The target is a protein from Pleocyemata, the crustacean group that includes crabs and lobsters, annotated as containing a double-stranded RNA-binding motif (DRBM). The sequence used here may be just one domain of it. The site is a helix and the strands beside it, plus nearby loops, and the binder is a 117-residue nanobody.

Target sequence: MKAESNFPFQSTEPVKVPNPAKQVPEGAASMHPVMVLHQMKPGLLYNTNQTTRDNKSFFTVTADIDGKEFSGKGTNVKKAKFFLANTAILGLYGVESTFEISA

Starting nanobody: QVQLQESGGGLVQAGGSLRLSCAASGSIDYIYRMGWYRQAPGKQRELVAVIDSGVIYYADSVKGRFTISRDNAKNTVYLQMDSLRPEDTAVYYCNAVLFEDGYKRYWGQGTQVTVSS

Folding the sequences together gives this model.
């Protein structure tokens, strides 16, 4: 079952209230993009894969959102999710994030 | 260090077209996103168009008139601007976001676009 790292990084926590006509949060551009994405898409599931090449680890996170696949890549899962969410909120909601993650 | 160089600006009559180019050079590992912003005199800089590996986004004011594209082999982004209006007059800035800790952003020096009536 394992060609690469294959522990799916999924959360299935109960989402209390469906939001059929959600609005983008005020100040979304200055919020953490993953938080913005989760507010818009509660219960979103991510898939995570790890690849090691030349003694370097790379993580790829993917998610299907509204029939479109988004992906992010980084040196750890947190950065890969940030990258994915940054791309997704721009493409889905027109939010150009100015949030910066620390090293 | 990465440098961005814009070109293709100029003076054009309303209804005309221009094509902007922005080439990235220097110590480039991986460019995640490239885009165009603009700033008219006395106004705040605004996003015009962005392209990354999975998304193309346009500001509403330019949608249908501007087309962004990218040549990854040349680390170059283009902005085709058609049906230009005097309101498009601005300094256009290239922006790139690189894959690094903190996702560092780089800016070009800008190229002037002037649309006369």
């Amino acid at each position: 079952m394992k060609a690469e790292s294959n522990f799916p990084f999924q959360s299935t926590e109960p989402v209390k209230v469906p939001n059929p006509a959600k609005q983008v949060p005020e100040g979304a551009a200055s919020m953490h993009p993953v938080m913005v994405l989760h507010q818009m898409k509660p219960g979103l599931l991510y898939n995570t894969n790890q690849t090691t090449r030349d003694n370097k680890s790379f993580f790829t996170v993917t998610a299907d959102i509204d029939g479109k696949e988004f992906s992010g890549k980084g040196t750890n899962v947190k950065k890969a999710k940030f990258f994915l969410a940054n791309t997704a909120i721009l493409g889905l909601y027109g939010v150009e994030s100015t949030f910066e993650i620390s090293a | 260090q990465v440098q961005l160089q814009e070109s293709g600006g100029g003076l054009v009559q309303a209804g005309g077209s221009l094509r902007l180019s922005c080439a990235a050079s220097g110590s480039i590992d991986y460019i995640y996103r490239m885009g165009w912003y603009r700033q008219a005199p006395g106004k705040q800089r605004e996003l015009v168009a962005v392209i990354d590996s999975g998304v193309i986004y346009y500001a509403d004011s330019v949608k249908g008139r501007f087309t962004i594209s990218r040549d990854n082999a040349k680390n170059t982004v283009y902005l085709q601007m058609d049906s230009l209006r005097p309101e498009d007059t601005a300094v256009y800035y290239c922006n790139a976001v690189l894959f690094e800790d903190g996702y560092k952003r780089y800016w070009g020096q800008g190229t002037q676009v002037t649309v006369s009536s």

Residues are numbered sequentially along each chain, not by an antibody scheme. Every structure and outcome here is computed, with nothing measured at the bench. Each step mutates the parent sequence, meaning the best design so far.

Step 1 combines D52N, Y57S and F99R. In the binder's CDR2, Asp52 hydrogen-bonds to target Thr87 and Tyr57 rests on target Leu90 and Gly94, while Phe99 in CDR3 lies against target Lys73 and Gly74. The trio is predicted to impair binding. The variant has no reliable placement on the target, so there are no new contacts to read. Losing two rings and putting an arginine near a lysine could both contribute.

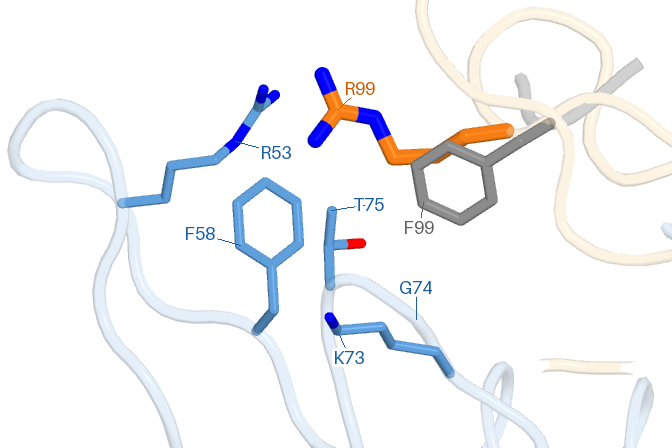
F99R near target Phe58, Lys73 and Gly74, with the old side chain gray, the new one orange and target residues blue. These views use one predicted model apiece and draw its polar contacts as dashes; the description keeps to bonds found in a majority of the models.

Step 2 tries R33H and V50T. Arg33 in the binder's CDR1 hydrogen-bonds to target Asn86, and Val50 in CDR2 touches target Leu90. If the binder takes on this pair, its engagement will likely be impaired. The docking becomes uncertain, perhaps because histidine lacks arginine's reach and threonine puts a hydroxyl beside a greasy leucine.

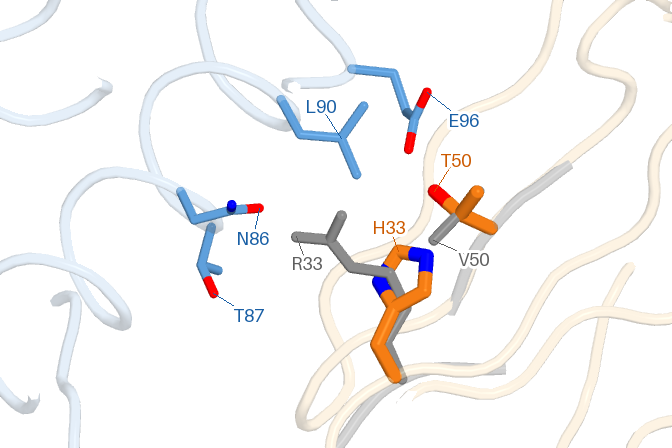
R33H and V50T laid onto the parent's pose, beside target Asn86, Thr87, Leu90 and Glu96.

Step 3 pairs Y32G with Y57S. The binder's Tyr32, in CDR1, leans on target Phe83 and hydrogen-bonds to its backbone and to Thr87, while binder Tyr57 covers target Leu90 and Gly94. These mutations should make binding weaker. No dependable pose emerges, plausibly because two patches of contact are stripped away at once.

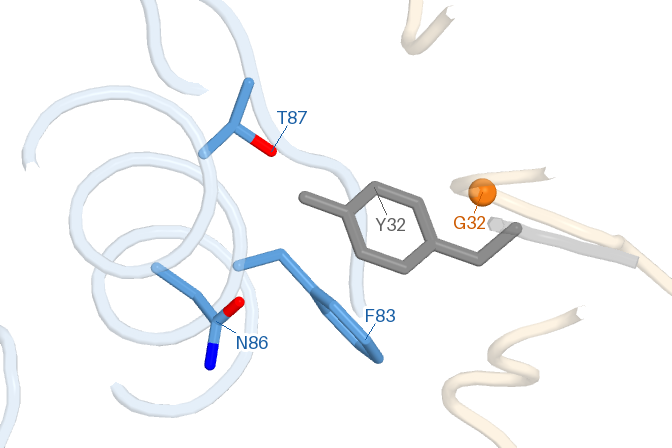
Y32G beside target Phe83, Asn86 and Thr87.

Step 4 makes D52W and G54K in CDR2, where Asp52 bonds to target Thr87 and Gly54 has no lasting contact. Predicted affinity stays about level, and the parent sequence is kept. The binder shifts, with its Trp52 lying against target Thr87 and Leu90 and its Lys54 finding no steady partner. The new nonpolar contact may offset the loss of the hydrogen bond and of a salt bridge from binder Arg105 to target Glu96.

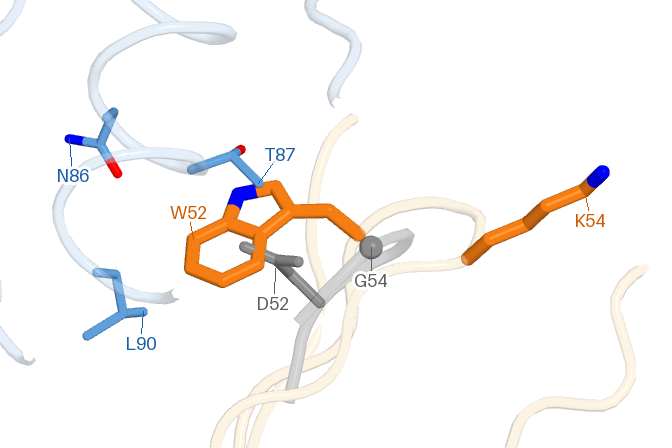
D52W and G54K near target Asn86, Thr87 and Leu90.

Step 5 brings in V50K and G54N, replacing the valine on target Leu90 and that same unengaged glycine. The pair doesn't appreciably move predicted binding, so it is not carried forward. Binder Lys50 still touches target Leu90 and adds a salt bridge to Glu96. Binder Asn54 meets target Phe70 and Thr87 and hydrogen-bonds to the Ser71 backbone. The gains seem to be cancelled nearby, as the binder's Tyr32, Val55 and Tyr57 each give up a contact.

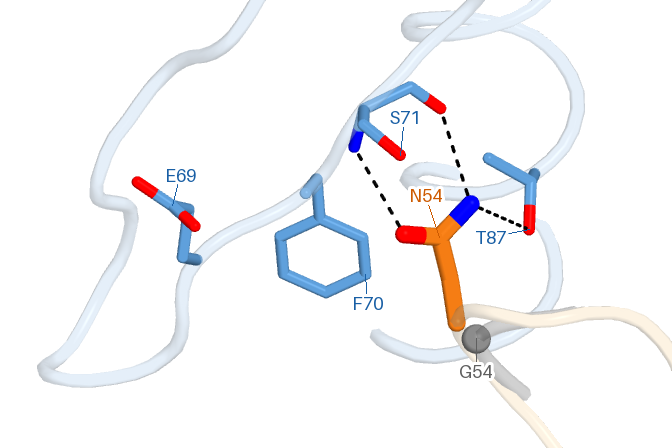
G54N beside target Glu69, Phe70, Ser71 and Thr87.

Step 6 moves to CDR3 with Y103L and R105Y. The binder's Tyr103 sits against target Phe82 and Phe83, and its Arg105 pairs with target Glu96. With these substitutions, engagement will likely suffer. The complex is too uncertain to inspect, though tyrosine cannot replace arginine's charge and leucine may fit the phenylalanines less well.

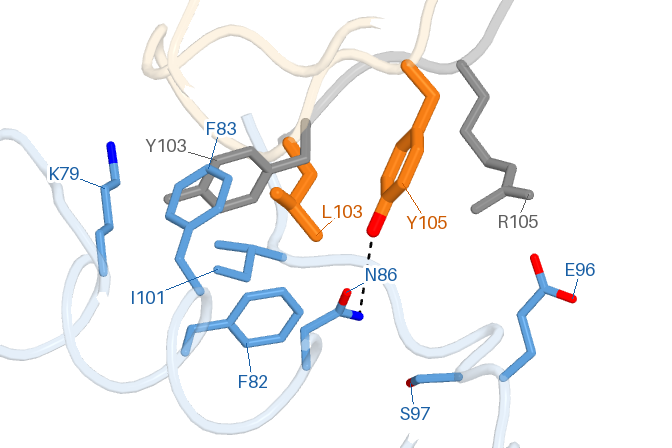
Y103L and R105Y with target Phe82, Phe83, Glu96 and Ser97.

Step 7 tests Y32F, D52L and Y103E. The binder's Tyr32 and Asp52 both hydrogen-bond to target Thr87, and its two tyrosines share target Phe83. Binding should be weaker. The binder finds no convincing position, possibly because neither phenylalanine nor leucine can bond to the threonine, while glutamate brings charge to an aromatic patch.

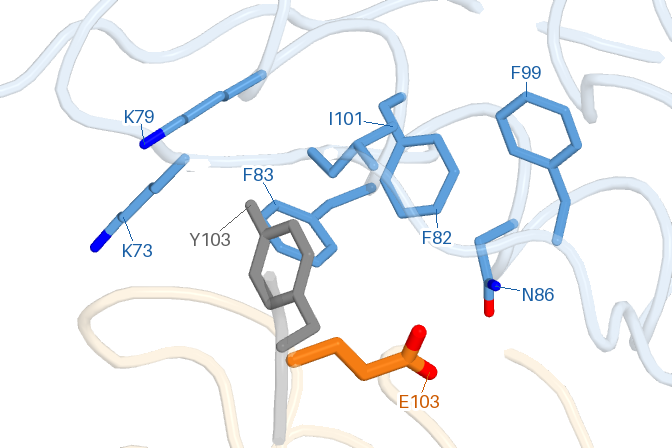
Y103E near target Lys79, Phe82 and Phe83.

Step 8 combines R33S, D101E and Y103V. These binder positions supply, respectively, the hydrogen bond to target Asn86, a salt bridge to Lys79 and contact with Phe82 and Phe83. Predicted affinity falls relative to the parent sequence, and the pose is again unresolved. Glutamate keeps the charge, so the two shortened side chains are more natural suspects, but nothing isolates them.

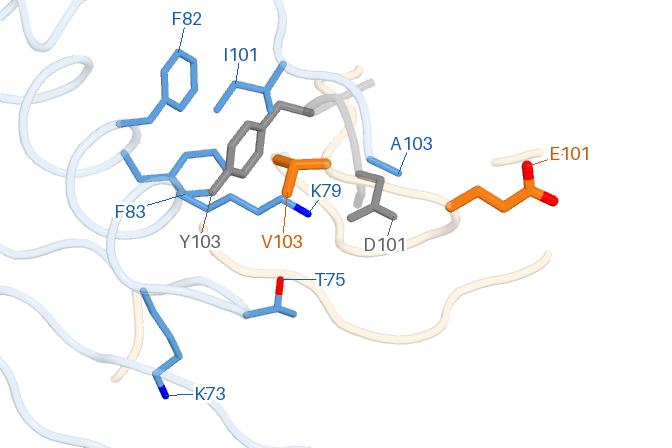
Y103V and D101E near target Lys79, Phe82, Phe83 and Ile101.

Step 9 applies Y57N and Y103S, removing the rings that face target Leu90 and Gly94 on one side and Phe82 and Phe83 on the other. Predicted binding hardly moves, and the parent sequence stays. Binder Asn57 holds on to target Leu90, while binder Ser103 still touches both phenylalanines and hydrogen-bonds to the backbone of target Ile101. Binder Phe99 also reaches target Phe83, although the salt bridge to Lys79 goes. Neither ring appears indispensable, perhaps because fresh contacts can compensate.

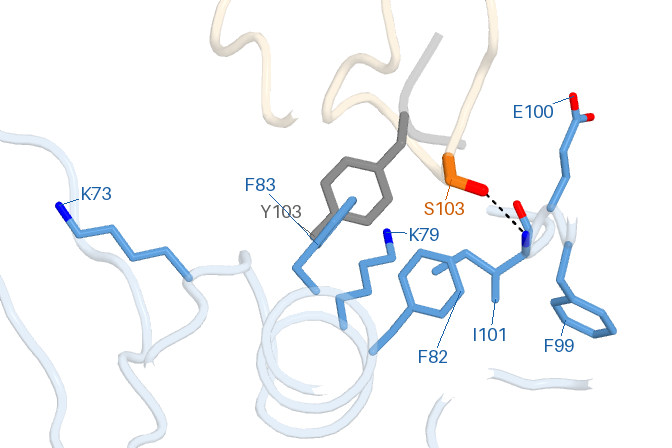
Y103S with target Phe82, Phe83 and Ile101.

Step 10 makes V50Y and Y57E, at two binder positions that touch target Leu90. Engagement will likely be reduced. No trustworthy arrangement is found. Tyrosine might crowd the space valine filled, and glutamate is a poor chemical match for a leucine, especially with target Glu96 nearby.

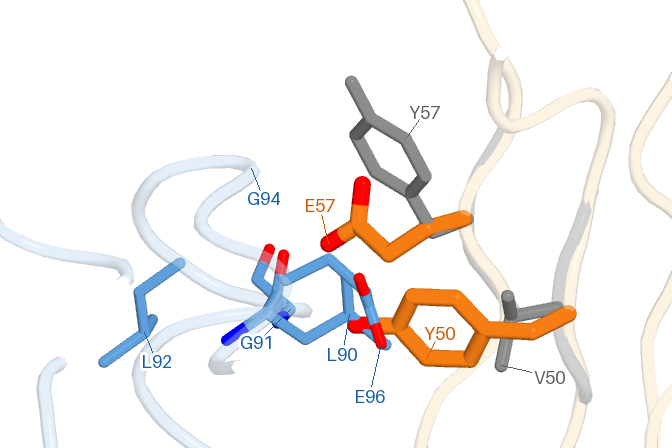
Y57E and V50Y laid onto the parent's pose, near target Leu90, Gly94 and Glu96.

Step 11 tries Y32D, G102D and Y103F. The binder's two tyrosines flank target Phe83, and Gly102 in CDR3 only grazes target Ile101. Binding should be little different, so the parent sequence is unchanged. In a shifted pose, binder Asp32 touches target Phe83 without the old hydrogen bonds, and binder Phe103 contacts target Phe82, Phe83 and Ile101. Binder Asp102 takes over the salt bridge to target Lys79 from its neighbor Asp101, while the bridge to Glu96 is lost. It looks like an even trade.

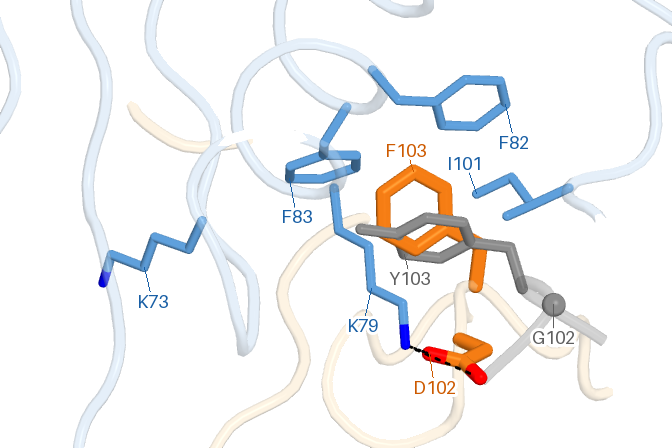
Y103F and G102D beside target Lys79, Phe82, Phe83 and Ile101.

Step 12 introduces V97I and F99Y in CDR3. The binder's Val97 has no consistent contact, and its Phe99 lies along target Lys73 and Gly74. Predicted affinity improves, and this variant becomes the parent sequence. Binder Tyr99 now rests on target Phe83, which binder Ile97 just brushes. Binder Tyr32 gains hydrogen bonds to target Asn86 and the Thr87 backbone, as binder Arg33 loses one to Asn86. Fuller coverage of Phe83 may explain the gain, though the two mutations can't be separated.

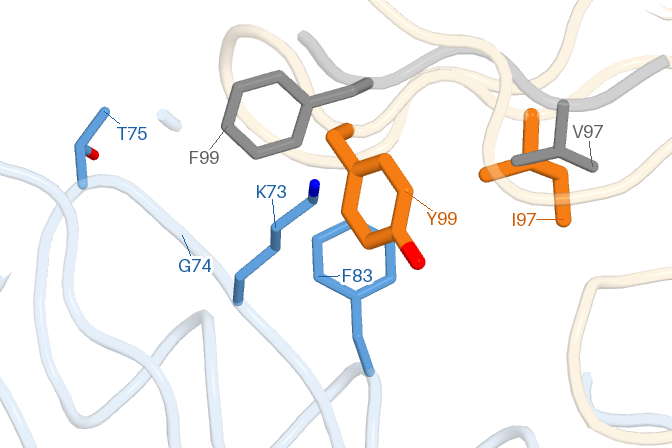
F99Y and V97I with target Lys73, Gly74, Thr75 and Phe83.

Step 13 returns to CDR2 with G54T and Y57F. The binder's Gly54 now skims target Thr87, and its Tyr57 still covers target Leu90 and Gly94. The pair is predicted to improve binding, and both mutations join the parent sequence. Binder Thr54 settles against target Phe70 and Thr87, and binder Phe57 keeps the tyrosine's contacts. Binder Asp52 also fits against Thr87, though binder Val50 leaves Leu90. Threonine may fill a gap while phenylalanine suits a nonpolar patch, but asparagine reached the same gap in step 5 with no net gain.

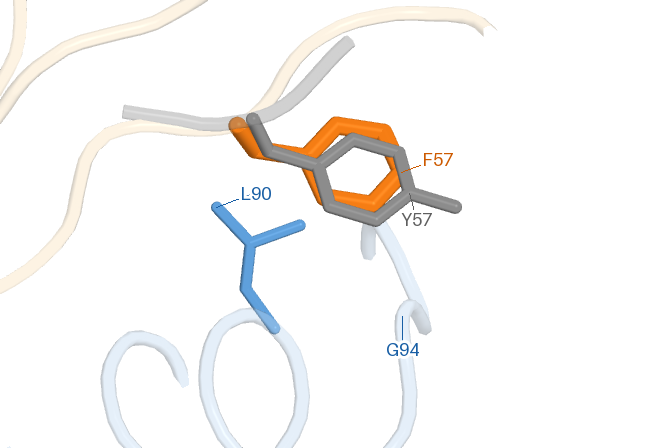
Y57F against target Leu90 and Gly94.

Step 14 combines D29S, D52Q and G102P. Asp29 in the binder's CDR1 forms a salt bridge with target Lys56, Asp52 bonds to target Thr87, and Gly102 lightly touches the target's C-terminal tail. Engagement will likely be severely impaired. The pose shifts, leaving binder Ser29 without a steady partner and binder Pro102 against target Lys79, Phe82 and Phe83. Binder Gln52 trades target Thr87 for Asn86 and Leu90, and binder Thr54 loses target Phe70 and Thr87. The longer glutamine may be pushing CDR2 out of place.

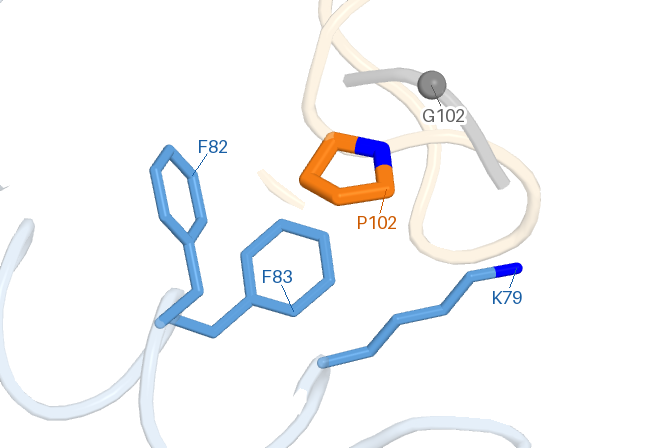
G102P with target Lys79, Phe82 and Phe83, the parent binder laid onto the new pose.

Step 15 tests R33L and V55Q. The binder's Arg33 is now only in light contact with target Asn86, Thr87 and Leu90, while Val55 in CDR2 nestles among target Thr87, Leu90 and Gly91. Binding should be much weaker. The binder can no longer be placed with any certainty. A long polar glutamine may not fit the valine's niche, or the arginine may matter more than its contacts suggest.

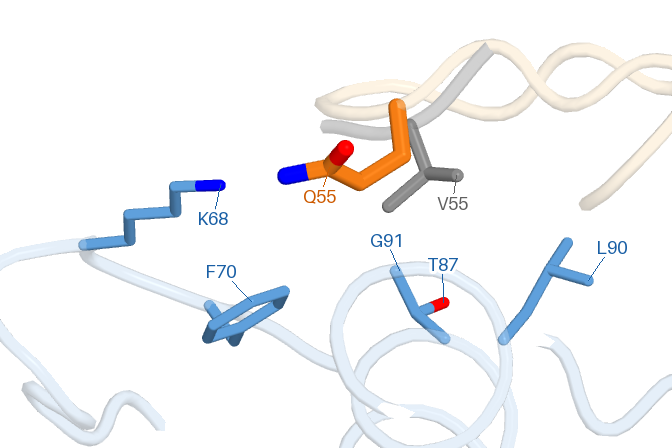
V55Q laid onto the parent's pose, near target Phe70, Thr87, Leu90 and Gly91.

Step 16 makes Y30K, Y32R and F57L. In the binder, Tyr30 of CDR1 touches target Arg53, Tyr32 bonds to target Phe83, Asn86 and Thr87, and Phe57 covers target Leu90 and Gly94. Predicted affinity is diminished. Binder Lys30 makes no lasting contact, binder Arg32 bonds to target Thr87 and the Ser71 backbone, and binder Leu57 keeps both partners. Binder Arg33 gains polar contacts, but binder Thr54 comes away from target Phe70 and Thr87. Extra positive charge may also be unwelcome near this lysine-rich surface.

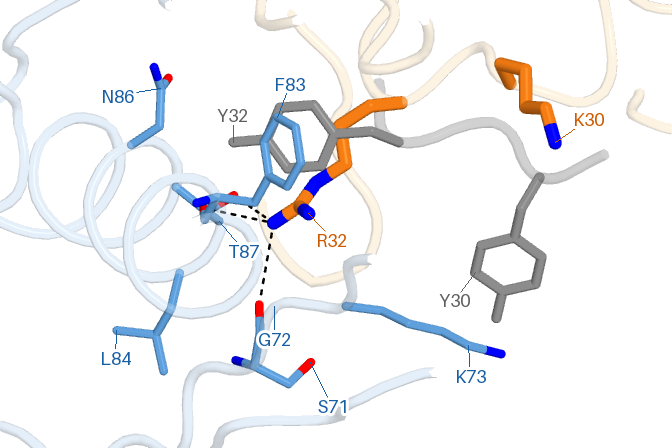
Y32R and Y30K near target Ser71, Lys73, Phe83 and Thr87.

Step 17 pairs Y32W with R33Y, replacing the tyrosine bonded to the target's helix and the arginine that grazes it. The pair is predicted to impair binding badly. The binder moves, its Trp32 keeping only target Phe83 and its Tyr33 holding nothing steadily. CDR2 also loses contacts with target Thr87. Two adjacent bulky rings may be more than this spot can accommodate.

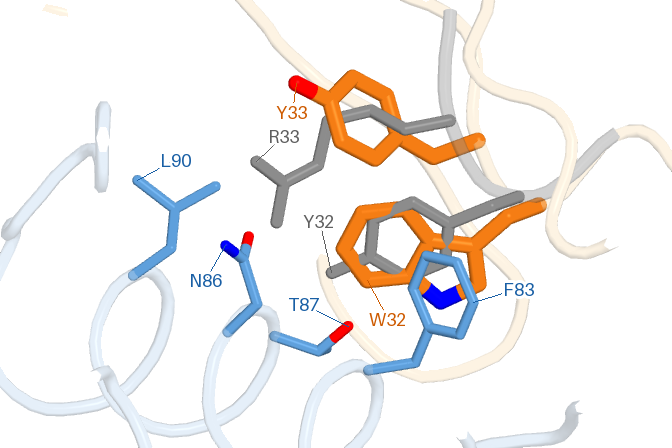
Y32W and R33Y beside target Phe83, Asn86, Thr87 and Leu90.

Step 18 applies D29S, Y32N and G102P. These replace the binder's salt bridge to target Lys56, its tyrosine on target Phe83, Asn86 and Thr87, and its glycine by the target's tail. Engagement will likely be greatly enhanced, and all three mutations are kept. In a shifted pose, binder Ser29 hydrogen-bonds to target Lys56, and binder Pro102 sits against target Lys79 and Phe82. Binder Asn32 bonds to the backbone of target Lys73 while touching Phe83. The binder's Arg33 and Asp52 close in on Phe83 as its Tyr99 leaves, and Arg33 regains its bond to target Asn86.

Step 14 shared D29S and G102P, so the contrast comes from adding Y32N, keeping Asp52, or both. Asparagine may be small enough to let its neighbors approach while still anchoring to the strand. Size alone is not the answer, since variants with glycine or aspartate there brought no predicted gain.

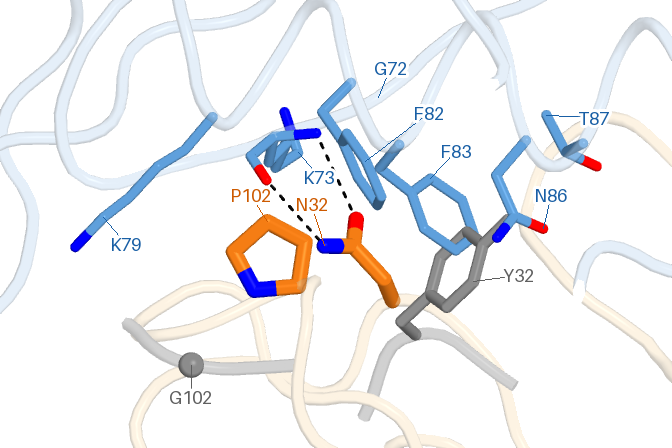
Y32N and G102P with target Lys73, Lys79, Phe82 and Phe83.

The step 18 design is the best overall. It carries D29S, Y32N, G54T, Y57F, V97I, F99Y and G102P, has a confidently modelled interface, and is predicted to bind far better than the start.

Final nanobody: QVQLQESGGGLVQAGGSLRLSCAASGSISYINRMGWYRQAPGKQRELVAVIDSTVIFYADSVKGRFTISRDNAKNTVYLQMDSLRPEDTAVYYCNAILYEDPYKRYWGQGTQVTVSS

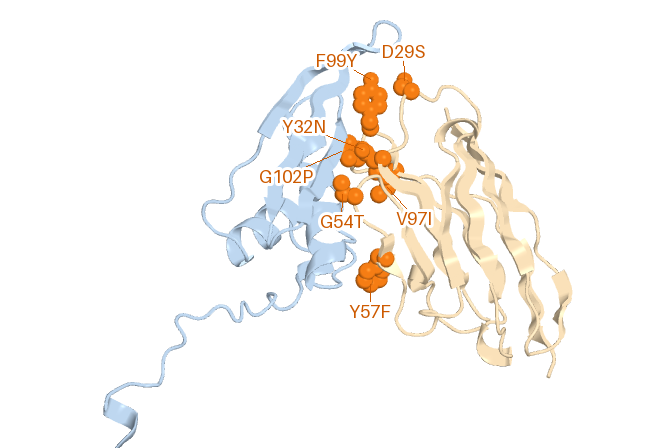
The final complex, with the target pale blue, the binder pale orange and side chains that differ from the start as orange spheres.

So what does this target want? The predictions favor surrounding its Phe83, here with the binder's Asn32, Arg33, Asp52 and Ile97, and covering its Lys79 and Phe82 with binder Pro102 and Tyr103. Farther along the helix, they favor compact side chains at binder positions 54 and 55, against target Phe70, Thr87 and Gly91, and a nonpolar ring at 57 over target Leu90 and Gly94. Along the strands, binder Tyr30 and Tyr99 cover target Phe58 and Lys73, while the binder's Asn32, Thr54 and Tyr99 hydrogen-bond to backbone.

The favored polar anchors are binder Ser29 to target Lys56, Arg33 to Asn86, Asp52 to Thr87, and both Arg105 and framework Tyr37 to Glu96. Every variant that replaces the binder's Arg33 is predicted to bind worse, and none that replaces its Asp52 improves. The predictions also lean against tryptophan or arginine at binder position 32, glutamine at 55, arginine at 99 and glutamate at 57 or 103. Because every mutation arrives with others, these are preferences for combinations, and the same substitution can fare very differently in new company.